Side-chain swaps in a minibinder designed against dTDP-4-dehydrorhamnose 3,5-epimerase

The target was a bacterial dTDP-4-dehydrorhamnose 3,5-epimerase.

Target sequence: MQILDTNFKEVKLLKKRIFSDNRGYFVENFHQQKIEEFLSKKISFCQENESCSKKHTLRGLHYQMHPFSQTKLINIISGGIMDIIVDLRRNSPTFLKHIKIIMYANDNLQLFIPRGFAHGFIALEDFTKISYMVDNFYNPQSERGILYNDPLLGIDWEVEDKDIILSEKDSCLPRIKDIEDFFDYSVDYYE

Starting binder sequence: RRDRILVFNFRDDDDTTVEAAARERDDDGTVERIVRIRRDGDVFILRLRMDRDGNVTIRPLPRR

Co-folded model of the target and the binder:
């Protein structure tokens, strides 16, 4: 497994190693010790979720506030996504900047999203399946969201708004200007 | 002085080669980096672009 730093210091791309022979392949999708080594903190993933999405389904942008903030490890089972990560840590050099990452299942990439970021994605193909692990359970009182097309974020989803499939909830999320709940760059949320 | 894409920290194993090449800032203020990961004859290529506002796009490329 290779660990690739991104322009956002704490966000990592993981390139999986595939062991192939005439029977098929083997891949190690999760190794807690390897993750804790580069994070330099203990981490305990407690829940794994799976979704299957039609082409142009957009989910997000979502986060949970401390103490229910979440690390996410994103894996592509089939199809492909455009993933968006927004830095919500006040005083971060990348505050309110985003990374856009295109990942298909055959790229054998995983995305490590630390606590303090908002996350969303758009499915690039029909029957796009992802799984992701989180280190805190879903908590409705701490759940927050940001509108996918917020003009301050300036995210280009590369799909016309009329063609994007959103839940009613995600279509009504607040804009940045109306959000009070952020993280602080100087705080260690892995305590 | 010219702007360059940020240098990534890479972690290798014994049978993997990682190469990175940065490009100068384009006329629109975009900077670009190409990262090649080679293992057992397989090549995987990423293009990383940072725009003038500091937003990043990371996109896998076909093998060349």
């Amino acid at each position: 497994m290779q660990i690739l730093d991104t322009n956002f210091k704490e966000v990592k791309l993981l390139k999986k190693r595939i062991f192939s022979d005439n029977r098929g392949y083997f891949v190690e999708n999760f190794h807690q010790q390897k993750i804790e080594e580069f994070l330099s903190k203990k981490i305990s993933f407690c829940q794994e979720n799976e979704s299957c999405s039609k082409k142009h389904t957009l989910r997000g942008l979502h986060y949970q506030m401390h103490p229910f903030s979440q690390t996410k490890l994103i894996n592509i089972i089939s199809g492909g996504i455009m993933d968006i990560i927004v830095d919500l840590r006040r005083n971060s050099p990348t505050f309110l900047k985003h990374i856009k990452i295109i990942m298909y299942a055959n790229d054998n990439l995983q995305l490590f999203i630390p606590r303090g970021f908002a996350h969303g994605f758009i499915a690039l193909e029909d029957f796009t399946k992802i799984s992701y692990m989180v280190d805190n359970f879903y908590n409705p009182q701490s759940e927050r969201g940001i509108l996918y097309n917020d003009p301050l974020l300036g995210i280009d989803w590369e799909v016309e708004d009329k063609d994007i499939i959103l839940s009613e909830k995600d279509s009504c999320l607040p804009r940045i200007k109306d959000i009070e709940d952020f993280f602080d760059y100087s705080v260690d949320y892995y305590e | 002085r010219r702007d360059r894409i940020l240098v990534f920290n890479f972690r290798d194993d014994d049978d993997t080669t990682v190469e990175a090449a940065a490009r100068e800032r384009d006329d629109d203020g975009t900077v670009e980096r190409i990262v090649r990961i080679r293992r057992d004859g397989d090549v995987f290529i990423l293009r990383l672009r940072m725009d003038r506002d500091g937003n990043v796009t990371i996109r896998p490329l076909p093998r060349r």

Every structure and every effect on binding reported here was computed rather than measured.

The first trial combined Leu6→Phe and Arg39→Gln in the binder. Leu6 had grazed target Asn7, while Arg39 had hydrogen-bonded to target Gln2 and rested against the like-charged Arg17. The swaps left a binder predicted to be about equally good. Phe6 made no lasting contact, and Gln39 stayed against Arg17 without the hydrogen bond. Relief of charge repulsion may have offset that loss. The starting design remained the parent sequence, the best so far and the basis for further swaps.

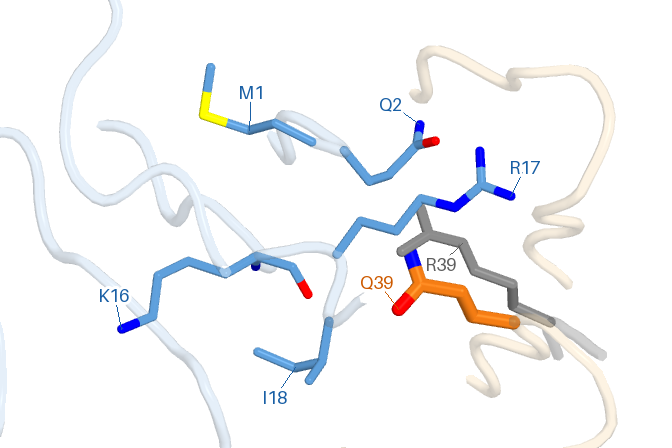
Arg39→Gln near target Gln2 and Arg17, with the old side chain in gray, the new one in orange and target residues in blue. In every panel, a dashed line is a polar contact in that particular model; the text goes by what most predictions agree on, which may be fewer bonds.

Trial 2 made the single swap Arg39→Phe, at the same strand position beside target Gln2 and Arg17. Against the parent sequence, the variant roughly tied on predicted affinity. The ring lay against target Met1, Gln2, Lys15 and Arg17, and binder Arg11 gained a backbone hydrogen bond to Gln2. Binder Phe44, however, traded target Asp107 and Leu109 for Leu4, so gains and losses may have cancelled.

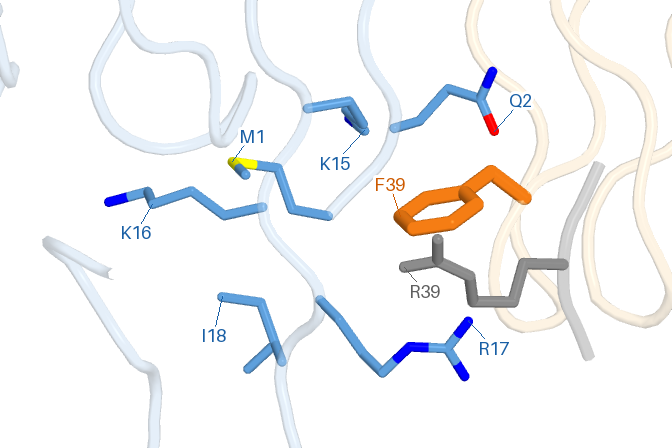
Arg39→Phe with target Met1, Gln2, Lys15 and Arg17.

Trial 3 tested Leu6→Asn in the binder's first strand, where the leucine had only brushed target Asn7. The prediction was essentially no change in binding. Asn6 lay loosely near target Asp5, Thr6 and Asn7, so one marginal contact had apparently replaced another. The swap was not kept.

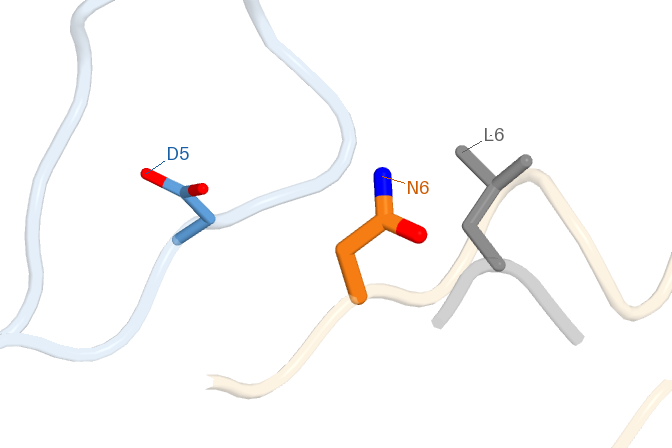
Leu6→Asn beside target Asp5, with the old binder laid onto the new pose.

Trial 4 paired Asp13→Val with Ile37→Gln. Binder Asp13, in a loop, had hydrogen-bonded to target Gln2, and Ile37, in a strand, had packed against target Leu4. With both introduced, the predicted affinity fell. Val13 hardly reached Gln2, and Gln37 bonded to that residue instead of covering Leu4. Losing a hydrophobic contact was a plausible cause, but the two swaps could not be separated.

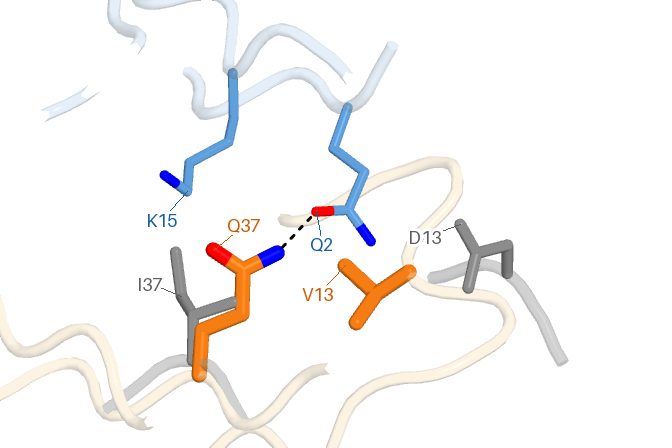
Asp13→Val and Ile37→Gln near target Gln2 and Lys15, with the old binder laid onto the new pose.

Trial 5 made Asn55→Gln and Arg59→His in the binder's sixth strand. Asn55 had packed against target His98 and hydrogen-bonded to both its backbone and side chain. Arg59 had lain on target Ile102 and formed a salt bridge with Glu158. The pair left a far weaker predicted binder, with no reliable bound arrangement. Glutamine's extra length may have misplaced the amide, and histidine, shorter and mostly neutral, would be a poor partner for Glu158.

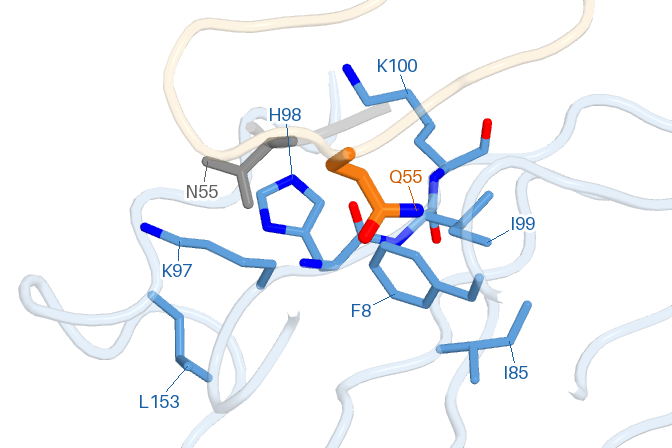
Asn55→Gln near target Lys97, His98 and Ile99, with the variant laid onto the earlier design's pose.

Trial 6 replaced the same partners of target His98 and Glu158 with Asn55→Leu and Arg59→Met. Against the parent sequence, this variant lost heavily on predicted affinity and again could not be placed with confidence. These nonpolar side chains could supply neither the amide's hydrogen bonds nor the salt bridge. Together, the two trials suggested that at least one of the original residues was important, without showing which.

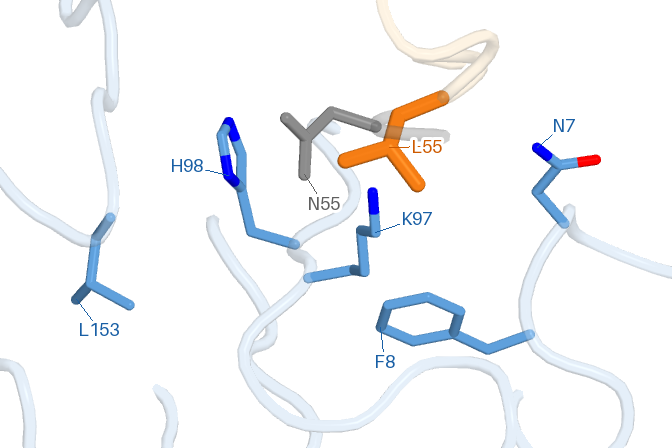
Asn55→Leu with target Asn7, Phe8, Lys97 and His98.

Trial 7 made Asp13→Ala, removing the binder carboxylate that had bonded to target Gln2. The computed result was little change in binding, and the parent sequence stood. Ala13 had no persistent target contact, so that hydrogen bond appeared dispensable. The loss in trial 4 therefore more likely arose from Gln37 or from valine's branched shape.

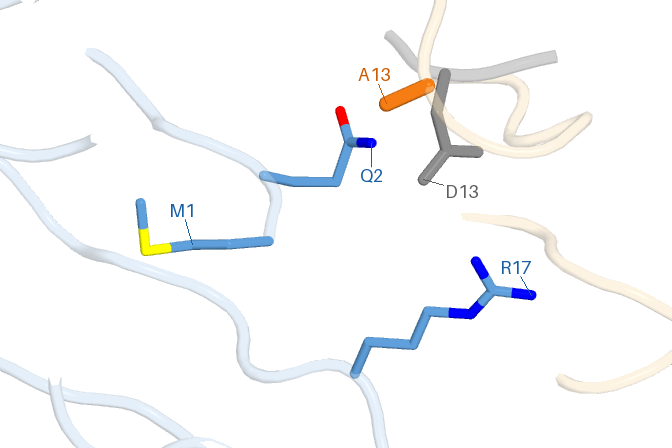
Asp13→Ala with target Met1, Gln2 and Arg17.

Trial 8 combined Leu6→Asn with Phe8→Tyr. These residues of the binder's first strand had made only glancing contact with target Asn7 and Asp5, respectively. With the two swaps introduced, the predicted affinity rose. Asn6 now bonded to target Asp5 through both backbone and side chain, and Tyr8 formed a backbone-to-backbone hydrogen bond with target Ile3. Binder Ile5 also settled against Asp5, and Val7 against target Gln2 and Leu4. The strand appeared to have paired with the target's N-terminal strand. Since Asn6 alone had tied, Tyr8 made the difference in this background, although it was never tested without Asn6. Both swaps entered the parent sequence.

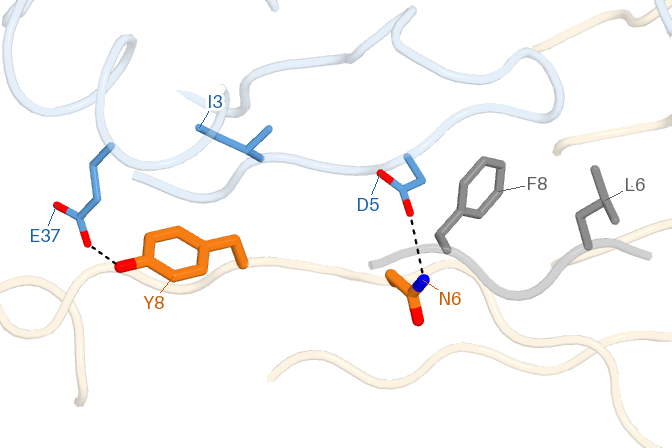
Phe8→Tyr and Leu6→Asn near target Ile3, Asp5 and Glu37, with the old binder laid onto the new pose.

Trial 9 tested Ala20→Val in the binder's second strand, where the alanine had no regular contact with the target. The swap left a stronger predicted binder. Val20 made no such contact either, but binder Ile5 gained packing with target Thr6, and binder Val56 with target Phe8. Valine favors β-strands more than alanine does and may have steadied the binder's sheet. It was carried forward in the parent sequence.

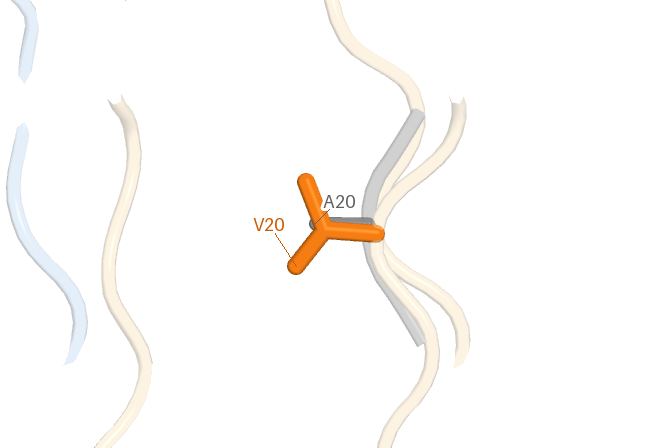
Ala20→Val, with no target residue close enough to be drawn.

Trial 10 made Tyr8→Arg. In the current parent sequence, Tyr8 had paired with the backbone of target Ile3 and packed against target Phe38. The variant lost on predicted affinity. Arg8 kept both contacts, but binder Ile5 came away from target Thr6, and binder Asn9 no longer packed against target Gln2. A flexible, charged side chain probably braced this strand less well than a ring beside Phe38.

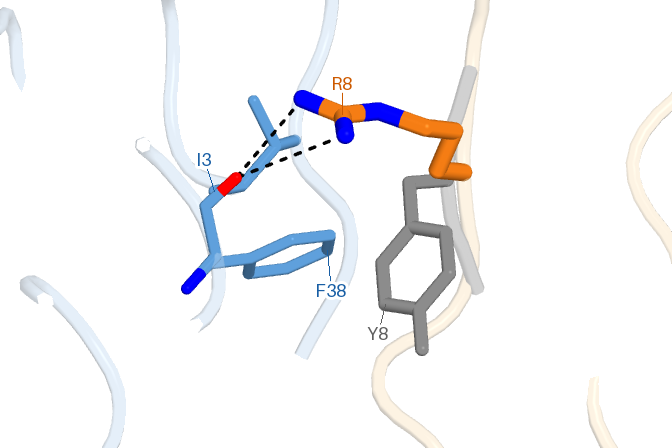
Tyr8→Arg with target Ile3 and Phe38.

Trial 11 introduced Thr17→Ser at another second-strand position that lacked steady target contact. The prediction was no appreciable change in binding. Ser17 also stayed clear of the target, and the missing methyl group seemed to matter little. The swap was not kept.

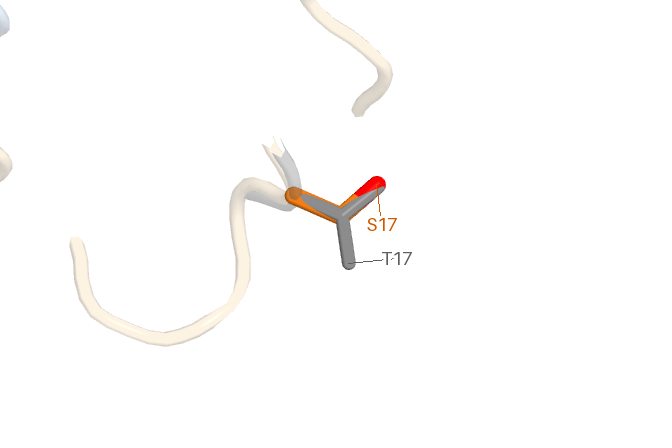
Thr17→Ser, with no target residue near enough to be shown.

Trial 12 returned to Arg39→Phe in the updated parent sequence, where Arg39 lay against target Arg17 but no longer bonded to Gln2. With phenylalanine introduced, the predicted affinity fell. The ring touched only Arg17, against four residues in trial 2. Binder Asn9 also lost its packing with target Gln2, and binder Asp13 its packing with Arg17. The newly paired first strand may have left the ring less to gain, which would explain why a once-neutral swap now carried a cost.

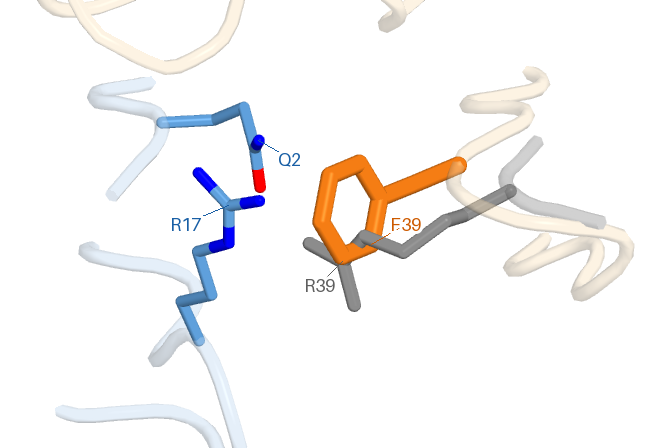
Arg39→Phe with target Gln2 and Arg17.

Trial 13 tested Asp12→Phe in a binder loop. The aspartate had formed a salt bridge with target Lys34 and a backbone hydrogen bond to target Arg17. The swap left a much weaker predicted binder. Phe12 packed against target Met1, Ile3 and Phe38, but the binder shifted. Although its Thr57 gained packing with target Lys100, its Asn6 lost hydrogen bonds to target Asp5, and its Ile5 left Thr6. The new hydrophobic contacts apparently could not replace a charged anchor that helped position the first strand.

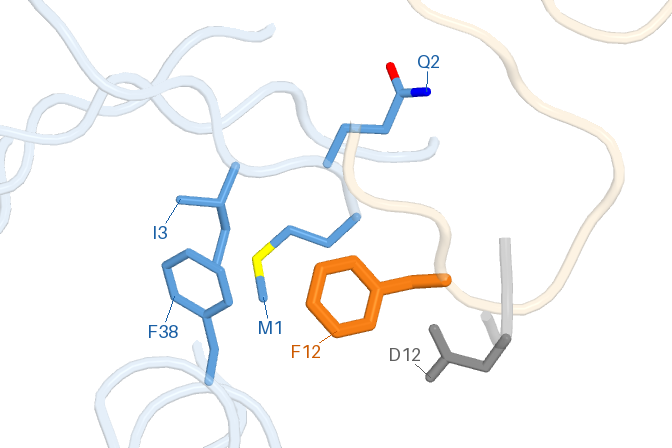
Asp12→Phe with target Met1, Gln2, Ile3 and Phe38, with the old binder laid onto the new pose.

Trial 14 made Gly54→Trp in the sixth strand, where the glycine had skimmed target Phe8 and Lys97. Against the parent sequence, the variant lost by a wide margin on predicted affinity. Trp54 only brushed those residues and target Pro93, while binder Val56 lost target Phe8 and Asn6 lost bonds to target Asp5. The site may have lacked room for the indole, or required a backbone shape that glycine adopts more easily.

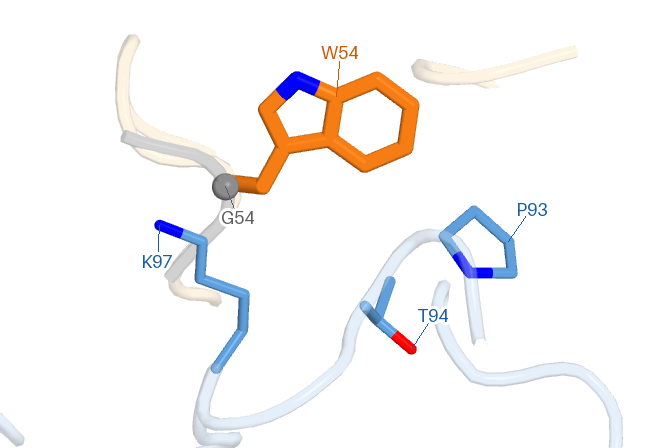
Gly54→Trp with target Pro93, Thr94 and Lys97.

Trial 15 combined Tyr8→Leu with Ile58→Phe. Binder Tyr8 had engaged target Ile3 and Phe38. Ile58 had nestled among target Thr6, Leu13, Ile99 and Ile101, its backbone bonded to Lys100 and Ile102. The prediction was a far worse binder, with no dependable placement on the target. Phenylalanine may have overfilled the site of Ile58, and leucine removed the ring beside Phe38, but neither effect was isolated.

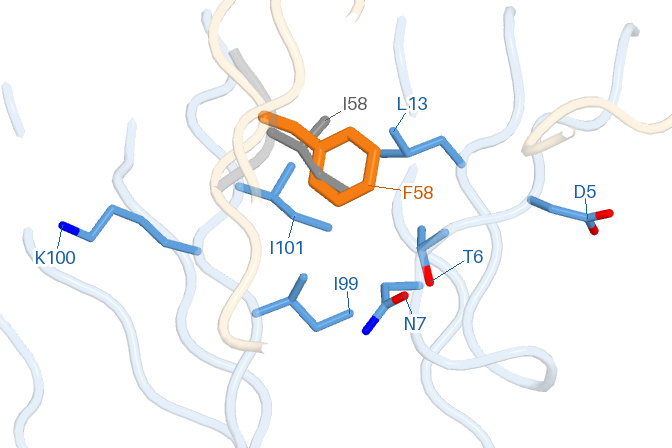
Ile58→Phe among target Thr6, Leu13, Ile99 and Ile101.

Trial 16 tested Arg39→Pro, again at the strand residue lying against target Arg17. With proline introduced, the predicted affinity fell sharply. Pro39 kept no stable target contact, and the binder moved, losing backbone bonds between its Asn6 and target Asp5 along with the Ile5 contact to target Thr6. New packing of binder Thr16 and Thr57 against target Gln2 and Lys100 did not compensate. Proline lacks a backbone amide hydrogen and probably distorted the sheet, unlike the other residues tried here.

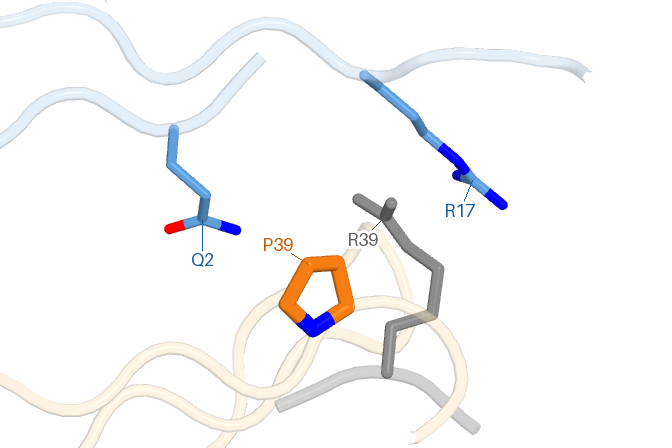
Arg39→Pro with target Gln2 and Arg17.

Trial 17 made Thr57→Asn in the sixth strand, where the threonine had only lightly touched target Lys100. The swap left a far weaker predicted binder. Asn57 grazed target Lys100 and Glu158, and binder Tyr8 and Thr16 gained packing with target Asp5 and Gln2. However, Asn6 lost bonds to Asp5, and Ile5 lost target Thr6. The local contacts did not explain so large a drop, although asparagine's lower preference for β-strands may have contributed.

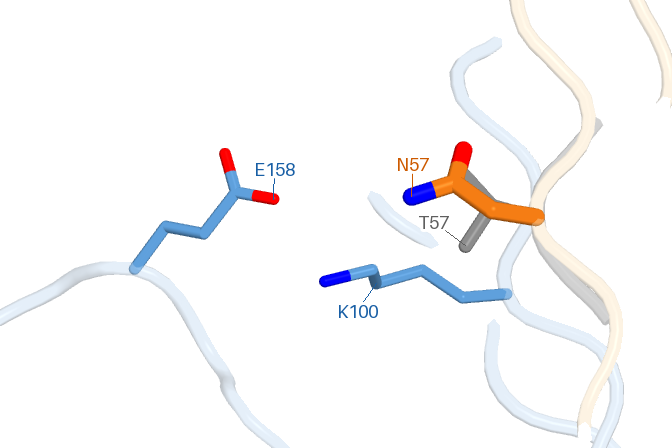
Thr57→Asn with target Lys100 and Glu158.

The best design overall was the parent sequence established in trial 9, carrying Leu6→Asn, Phe8→Tyr and Ala20→Val. It was predicted to bind far better than the starting design, with a confidently modelled interface.

Final binder sequence: RRDRINVYNFRDDDDTTVEVAARERDDDGTVERIVRIRRDGDVFILRLRMDRDGNVTIRPLPRR

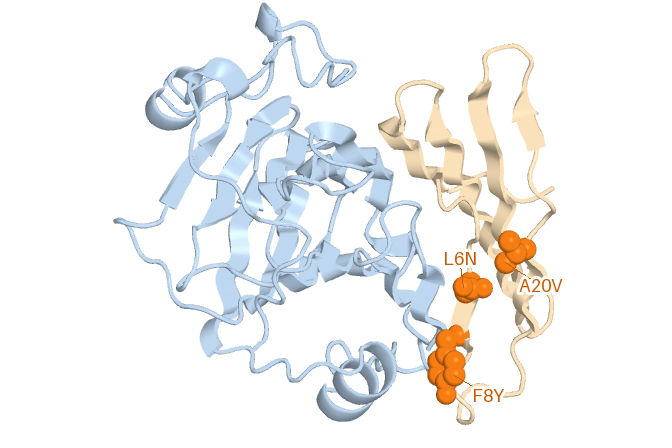
The final complex, with the target in pale blue, the binder in pale orange and the side chains that differ from the start as orange spheres.

Overall, the predictions favored a binder that paired its backbone with two target strands. Along target Met1 to Asp5, they favored Asn6 bonding to Asp5 together with an aromatic Tyr8 beside Phe38, flanked by nonpolar Ile5, Val7 and Phe10. An acidic binder residue 12 was preferred opposite target Lys34, and Ile37 supplied hydrophobic cover for target Leu4. Along target His98 to Ile102, binder Val56 and Ile58 provided backbone bonds and branched aliphatic packing. Beside them, the results supported keeping Asn55 at target His98 and Arg59 at target Glu158, although these were only tested together.

Residues with little direct contact also mattered, with the predictions favoring binder Val20, Thr57 and Gly54 over the alternatives tried. They disfavored proline at binder position 39, large rings at 12 and 54, arginine at 8 and, once the first strand had paired, phenylalanine at 39. New contacts did not improve predicted binding when the pairing with the target's N-terminal strand loosened in exchange.